# A helical minibinder on an ArsR-type domain: residue-by-residue notes

The surface covered by this binder was a mostly greasy patch built from two helical stretches of the target, one near the start of its chain and one further along, with charged and polar residues among the hydrophobic ones. The target was an HTH arsR-type domain-containing protein from Betaproteobacteria; proteins of this family are typically DNA-binding transcriptional regulators. The binder was a 64-residue minibinder made of four helices.

Target sequence: MNNSDEVFEALAACFRVLSEPTRLKIMHAVCEKEMSVSQIVEELGATQTNISRHLGLMHRGGVLLRRKQGSQVYYRLADAAMADICRSVCSRIAGQLDARQPLRGALMKLMPRKRAAARPAPSRAAR

Starting binder sequence: MSVAAEYMSQYDSPRDREMARIAERYLDRGSDIQYAALLLLFYLFRKNGLSPEAFEAAAERLYR

Structure prediction before any mutation:
């Protein structure tokens, strides 16, 4: 087995951790702030058992860090690079979709980089 | 500038910058999956301290 094959195996392992809709939603939820398990469950609307299983997989895969405080367990992104990569992929996909397609709008909503940011919003100022 | 270019620009070392230059040759080519794979390769190579030459070979193989 050569070094090239080992690189692609490592790449496949990254994709396996990220190739689950629930795990992508978890990453999006925690990308800018640490969250407790109960906060993640509430935001995603899934069962605690299901969310805890995914959090465990993501922690073992090195995507999330875990911290206990009192009776609560908190998770945060171990490396912002993962969120940056996901945002980049969403941006590329959205840029290739026709403006009429509903998926384009949904993808654009997932890409805020920082809470503070946004400046003139002529199209968003619907008040 | 693309969101990918902004992501990669965060890393200052000569190794990281060389890998970013290599990656930028591919960003507008290929499929969405190749795009995602390229960014993950950049991450893996940076995280593990691997050479830009090996990164270039992997990117070429990915885009074939």
């Amino acid at each position: 087995m050569n070094n090239s094959d080992e690189v692609f195996e490592a790449l496949a392992a990254c994709f396996r951790v990220l190739s689950e809709p629930t795990r992508l939603k978890i990453m999006h939820a925690v990308c800018e702030k640490e969250m407790s398990v109960s906060q993640i469950v509430e935001e995603l609307g899934a069962t605690q058992t299901n969310i805890s299983r995914h959090l465990g997989l993501m922690h073992r895969g090195g995507v999330l860090l875990r911290r206990k405080q009192g009776s609560q367990v908190y998770y945060r992104l171990a490396d912002a690079a993962m969120a940056d990569i996901c945002r980049s992929v969403c941006s590329r996909i959205a840029g290739q979709l026709d403006a009429r397609q509903p998926l384009r709008g949904a993808l654009m909503k997932l890409m805020p980089r920082k809470r503070a940011a946004a400046r003139p919003a002529p199209s968003r100022a619907a008040r | 500038m693309s969101v990918a270019a902004e992501y990669m620009s965060q890393y200052d070392s000569p190794r990281d910058r060389e890998m970013a230059r290599i990656a930028e040759r591919y960003l507008d080519r290929g499929s969405d999956i190749q795009y995602a794979a390229l960014l993950l390769l950049f991450y893996l190579f940076r995280k593990n301290g691997l050479s830009p030459e090996a990164f270039e070979a992997a990117a070429e193989r990915l885009y074939r």

The target's first stretch offered V7, F8, A10, L11, C14, F15 and L18. The second offered M82, I85, V89 and I93, with D79, D84, R87 and R92 supplying charge. The binder's helix 3 covered most of the hydrophobic part, centered on its L40. Helix 1 lay along the second stretch, and R61 in helix 4 reached the target's S4, D5 and F8.

All structures and all shifts in binding described here were computed, not measured. Each mutant was compared with the parent, meaning the running best design at that point.

## Helix 1 and its neighbors

The first mutant combined Y7→F in helix 1 with R61→Q in helix 4, and its predicted affinity was essentially unchanged, so the parent stayed. Binder Y7 had packed against the target's A81, D84 and I85, and F7 kept all three contacts. At the other site, R61 had hydrogen-bonded to target S4, formed a salt bridge with D5 and packed on F8. Q61 kept the S4 and F8 contacts but, being uncharged, lost the salt bridge. The likely reading is that neither the tyrosine hydroxyl nor the D5 salt bridge contributed much, though two small opposing effects could also have canceled.

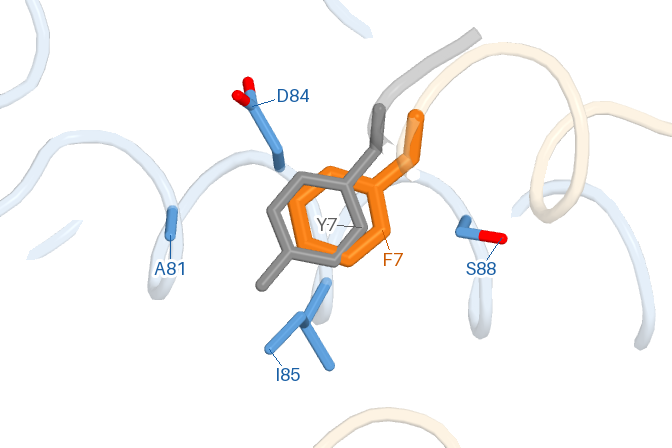
Close-up of Y7→F with target residues A81, D84, I85 and S88; the old side chain is gray, the new one orange and the target blue. Dashes in these pictures mark polar contacts in a single prediction; a bond that most other predictions lack is treated as absent in the text.

The next mutant carried A4→M in helix 1 and L41→V in helix 3. Predicted affinity decreased sharply, and the parent was kept. A4 had made only slight contact with target S88, while L41 had packed on target L11. The model did not place this mutant reliably, so its new contacts could not be read. Methionine is much bulkier than alanine and valine is shorter than leucine, so either change may have disturbed the fit; the pair alone could not say which.

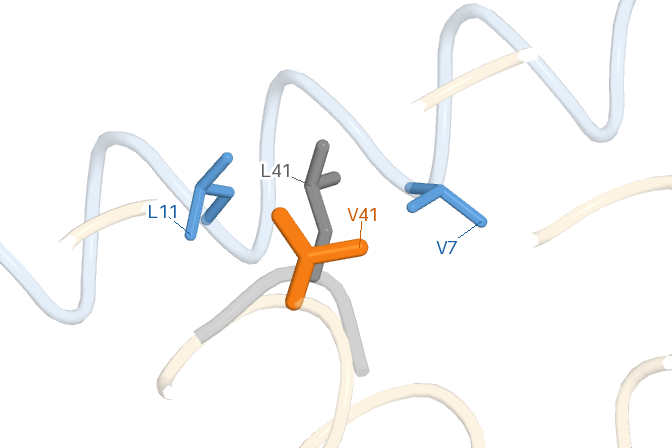
Close-up of L41→V with target residues V7 and L11.

E6→P was then tried alone in helix 1. It caused a large decrease in predicted affinity, and the parent remained in place. E6 had formed a salt bridge with target R113. Proline has no charge to offer that arginine and is poorly tolerated within helices, so either shortcoming could account for the loss. With no dependable pose for the mutant, the two could not be told apart.

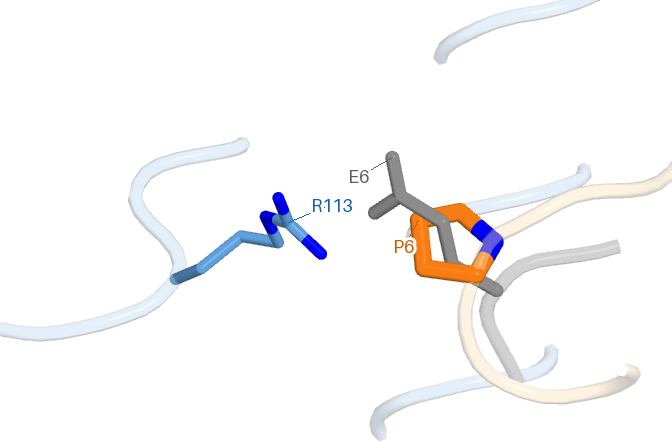
Close-up of E6→P beside target residue R113, with the variant laid onto the earlier design's pose.

Position 6 was revisited with a milder replacement, E6→Q, joined by A36→L in helix 3. Predicted affinity decreased, though less drastically than with proline, and the parent again stood. Glutamine is close to glutamate in size but lacks its charge, so the salt bridge with target R113 was no longer available. A36 had packed on target F15, where leucine would need more room. Either replacement may have been responsible, and the mutant's own contacts were too uncertain to settle it.

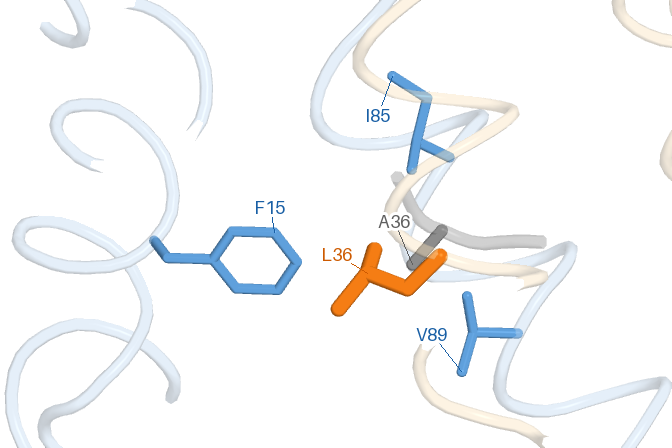
Close-up of A36→L with target residues F15, I85 and V89.

## The hydrophobic face of helix 3

L40 was the most heavily engaged binder residue, packing on the target's L11, C14, F15, L18, M82 and I85. One mutant paired L40→E with A58→D in helix 4. Predicted affinity fell by a large margin, and the parent was retained. A58 had only grazed target F8. Both replacements brought negative charge toward hydrophobic target residues, which probably carried a cost, with position 40 having far more contact to lose. No reliable interface was predicted for the pair, and their effects were not separated.

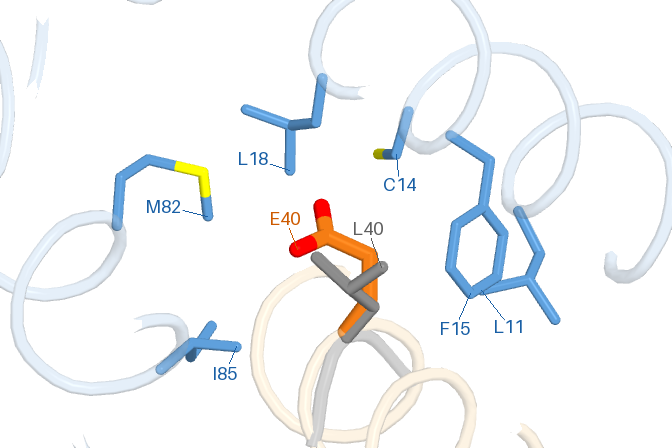
Close-up of L40→E with target residues L11, C14, F15, L18, M82 and I85, with the variant laid onto the earlier design's pose.

L44→F was a single replacement one helical turn further on. The result was a decrease in predicted affinity, and the parent did not change. L44 had packed on target A10, L11 and C14. Phenylalanine is also hydrophobic, so greasiness was not what it lacked; its larger, flat ring may simply have fitted this spot poorly. That remains an inference, since the mutant's contacts were not confidently modelled.

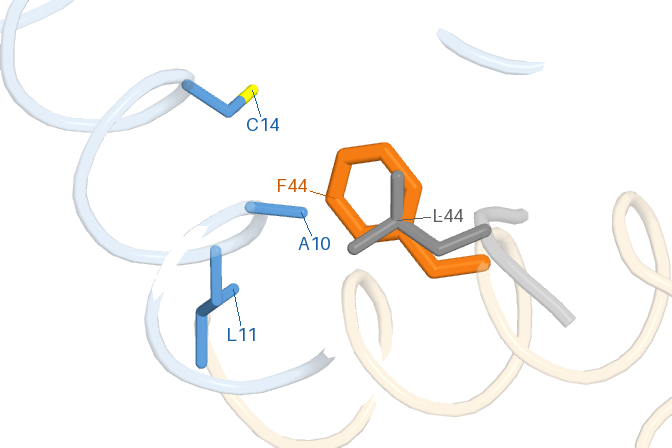
Close-up of L44→F with target residues A10, L11 and C14.

The next mutant joined Q10→M in helix 1 to L40→A in helix 3. Its predicted affinity dropped sharply, leaving the parent as it was. Q10 had hydrogen-bonded to target D84, something a methionine side chain is poorly suited to do. Alanine at 40 stayed hydrophobic but was too small to fill the space leucine had occupied among six target residues. Both losses are plausible causes, and the uncertain pose gave no way to divide them.

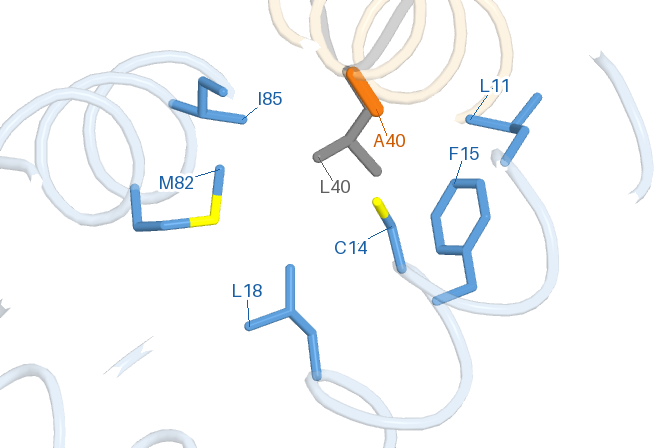
Close-up of L40→A with target residues L11, C14, F15, L18, M82 and I85, with the variant laid onto the earlier design's pose.

A37→I in helix 3 was combined with A58→Y in helix 4. Predicted affinity decreased, and the parent was carried on. A37 had packed on target L11 and F15, and A58 had lightly touched F8. Both replacements swapped a small side chain for a much larger one, so crowding is a reasonable suspicion. No trustworthy contacts were available to show whether one site or both had suffered.

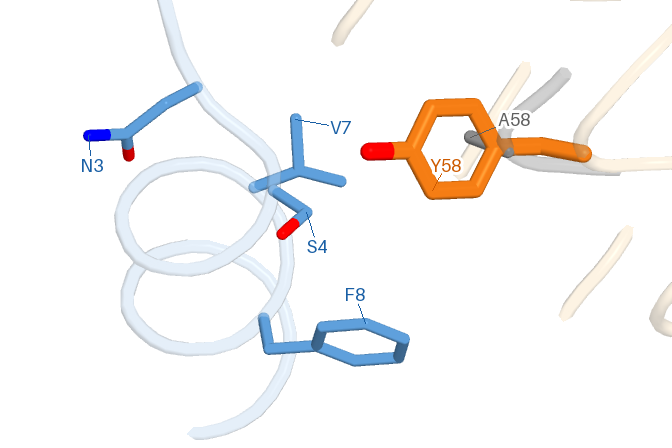
Close-up of A58→Y with target residues N3, S4, V7 and F8.

V3→T in helix 1 and Y35→F in helix 3 were made together. This mutant showed no real change in predicted affinity, so the parent held its place. V3 had packed on target S88 and S91; T3 packed on R87 and S88 instead. F35 kept Y35's contacts with S88, V89 and R92. Since the aromatic ring remained and only the hydroxyl was gone, the ring was probably the more important part of that tyrosine.

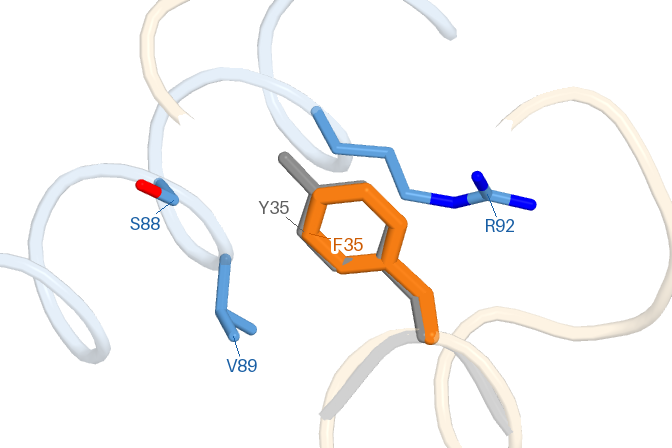
Close-up of Y35→F with target residues S88, V89 and R92.

L40 was replaced once more, this time as L40→M, along with S31→T in the loop before helix 3. Predicted affinity was about level with the parent's, and the parent was not replaced. T31 touched target R92 as slightly as S31 had. M40 still packed on target L11, C14, M82 and I85 but no longer on F15 or L18. Methionine is hydrophobic and similar in size to leucine, which may explain why it was tolerated in a place where the pairs containing glutamate or alanine had fared badly.

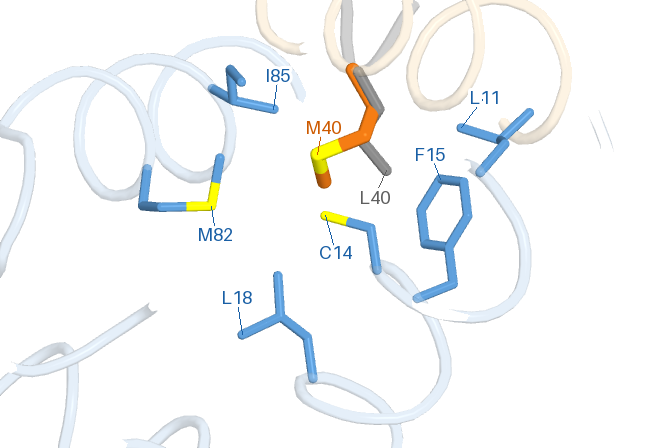
Close-up of L40→M with target residues L11, C14, F15, L18, M82 and I85.

## Helix 3 and the loop before it

D32→N changed a single residue near the start of helix 3. Predicted affinity increased, and the mutant became the new parent. D32 had made a salt bridge with target R92 and packed on I93. N32 gave up both, hydrogen-bonding instead to R92 and Q96. A neutral amide, polar but uncharged, apparently suited this pair of target residues better than an acid did, even at the cost of a salt bridge.

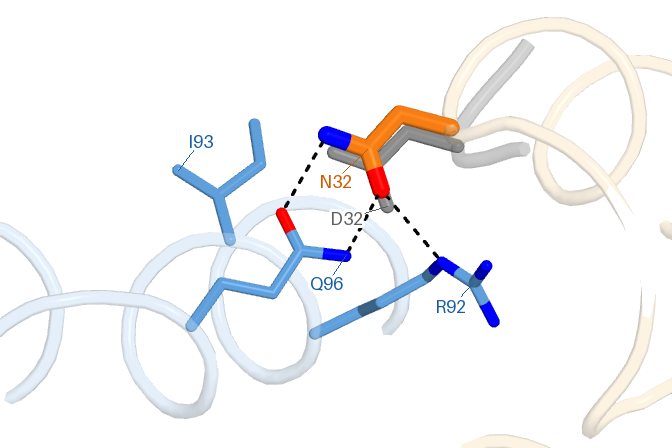
Close-up of D32→N with target residues R92, I93 and Q96.

On that parent, M8→L in helix 1 was paired with L44→I in helix 3. Predicted affinity increased again, and this double mutant became the parent. Residue 8 had no steady target contact before or after. I44 packed on target A10, L11 and C14 just as L44 had, while V3 gained packing on target R87. Isoleucine has the same number of carbons as leucine, so the site stayed filled with a similar hydrophobic bulk. The contacts do not show which replacement brought the gain.

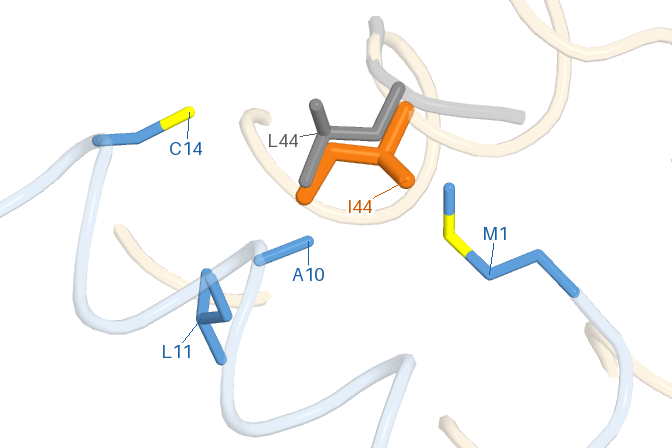
Close-up of L44→I with target residues M1, A10, L11 and C14.

G30→A was a lone replacement in the loop before helix 3. Predicted affinity decreased, and the parent was unchanged. The backbone of G30 had hydrogen-bonded to target R92, and the backbone of A30 did the same. The listed contact therefore does not explain the loss. Alanine's added methyl group may have been unwelcome in this loop, but that is only a guess.

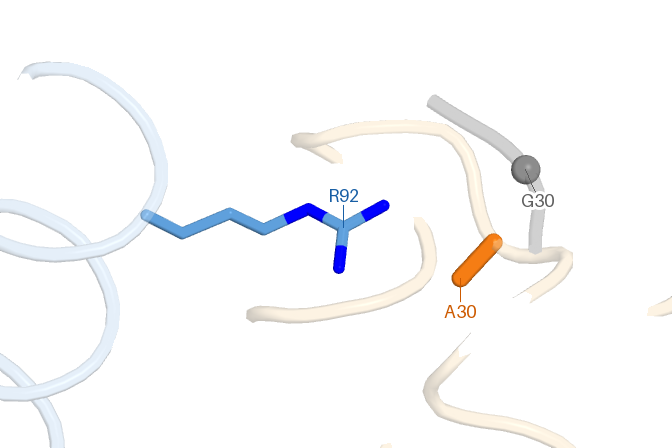
Close-up of G30→A with target residue R92.

N32→Y returned to the start of helix 3. It produced a large decrease in predicted affinity, and the parent kept N32. Y32 packed on target I93 and Q96 and still hydrogen-bonded to Q96, but its bond to R92 was gone. The bulky aromatic ring gained some packing yet probably could not replace what the compact amide had offered to both polar partners.

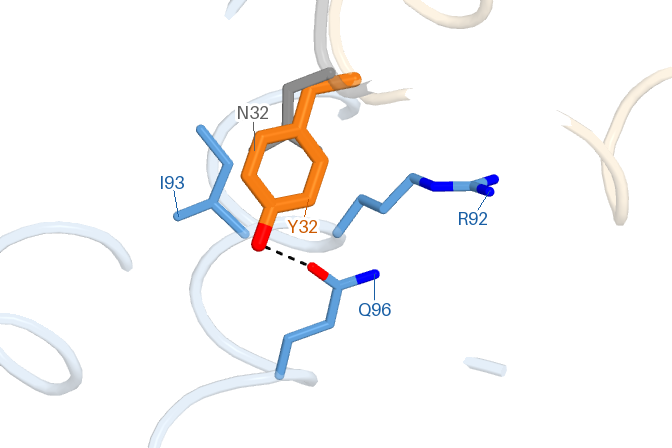
Close-up of N32→Y with target residues R92, I93 and Q96.

## Leucine 41 and the sites away from the target

L41→V was now tested alone. Predicted affinity decreased greatly, and the parent was kept. V41 still packed on target L11, as L41 had, so the kind of contact had not changed. The shorter side chain may have filled the space less well. The result also shed light on the earlier A4→M/L41→V mutant: valine at 41 was enough for a large predicted loss by itself, although the contribution of A4→M remained unknown.

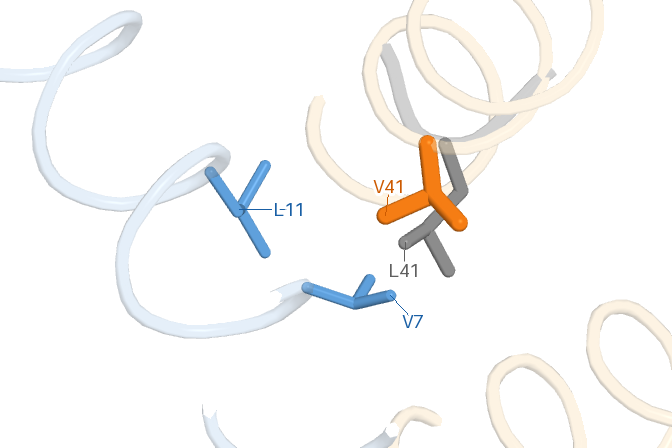
Close-up of L41→V with target residues V7 and L11.

S9→R in helix 1 and A57→E in helix 4 were introduced together. Predicted affinity increased, and the mutant became the parent. Neither site had steady contact with the target before or after, so the interface does not explain the gain. The replacements added one positive and one negative charge, but which of them helped, and how, was left open.

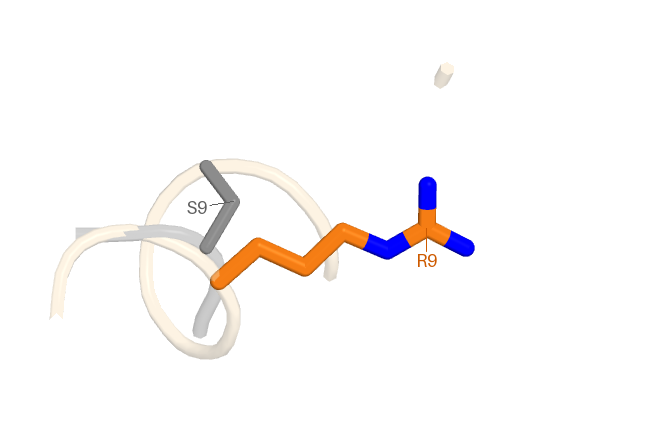
Close-up of S9→R, with no target residue close enough to be drawn.

## The finished interface

That last mutant was the best design overall. It differed from the starting binder by M8→L, S9→R, D32→N, L44→I and A57→E, and its predicted affinity was far higher than the starting design's. The model placed its interface confidently.

Final binder sequence: MSVAAEYLRQYDSPRDREMARIAERYLDRGSNIQYAALLLLFYIFRKNGLSPEAFEEAAERLYR

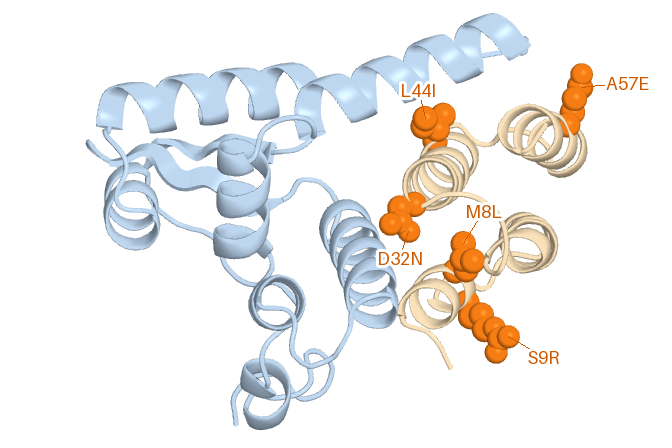
The whole final complex, with the target in pale blue, the binder in pale orange and the side chains that differ from the start as orange spheres.

## What this target wants from a binder

The predictions favor a hydrophobic helix 3 set against target L11, C14, F15, M82 and I85. Position 40 calls for a long, greasy side chain: leucine and methionine were both accommodated, while glutamate and alanine appeared only in pairs that lost heavily. Position 41 favors leucine over valine, the clearest single-residue lesson on this face. Position 44 accepts leucine or isoleucine but not phenylalanine, though isoleucine's benefit was never separated from that of M8→L.

Near target R92 and Q96, the predictions favor asparagine at 32 over both aspartate and tyrosine, and glycine over alanine at 30. Aromatic rings suit positions 7 and 35, where tyrosine and phenylalanine seemed interchangeable. At 61, a polar side chain that can reach target S4 appears sufficient.

Other advice is more tentative. Keeping glutamate at 6 is favored, with proline clearly poor there. Small residues at 36, 37 and 58, and glutamine at 10, are the cautious choice, because their replacements were tested only in losing pairs. What to avoid is charge facing the hydrophobic patch, and extra bulk where a small side chain already fits. Finally, the gain that came with S9→R/A57→E suggests that positions away from the target deserve attention too, even when the contacts cannot say why.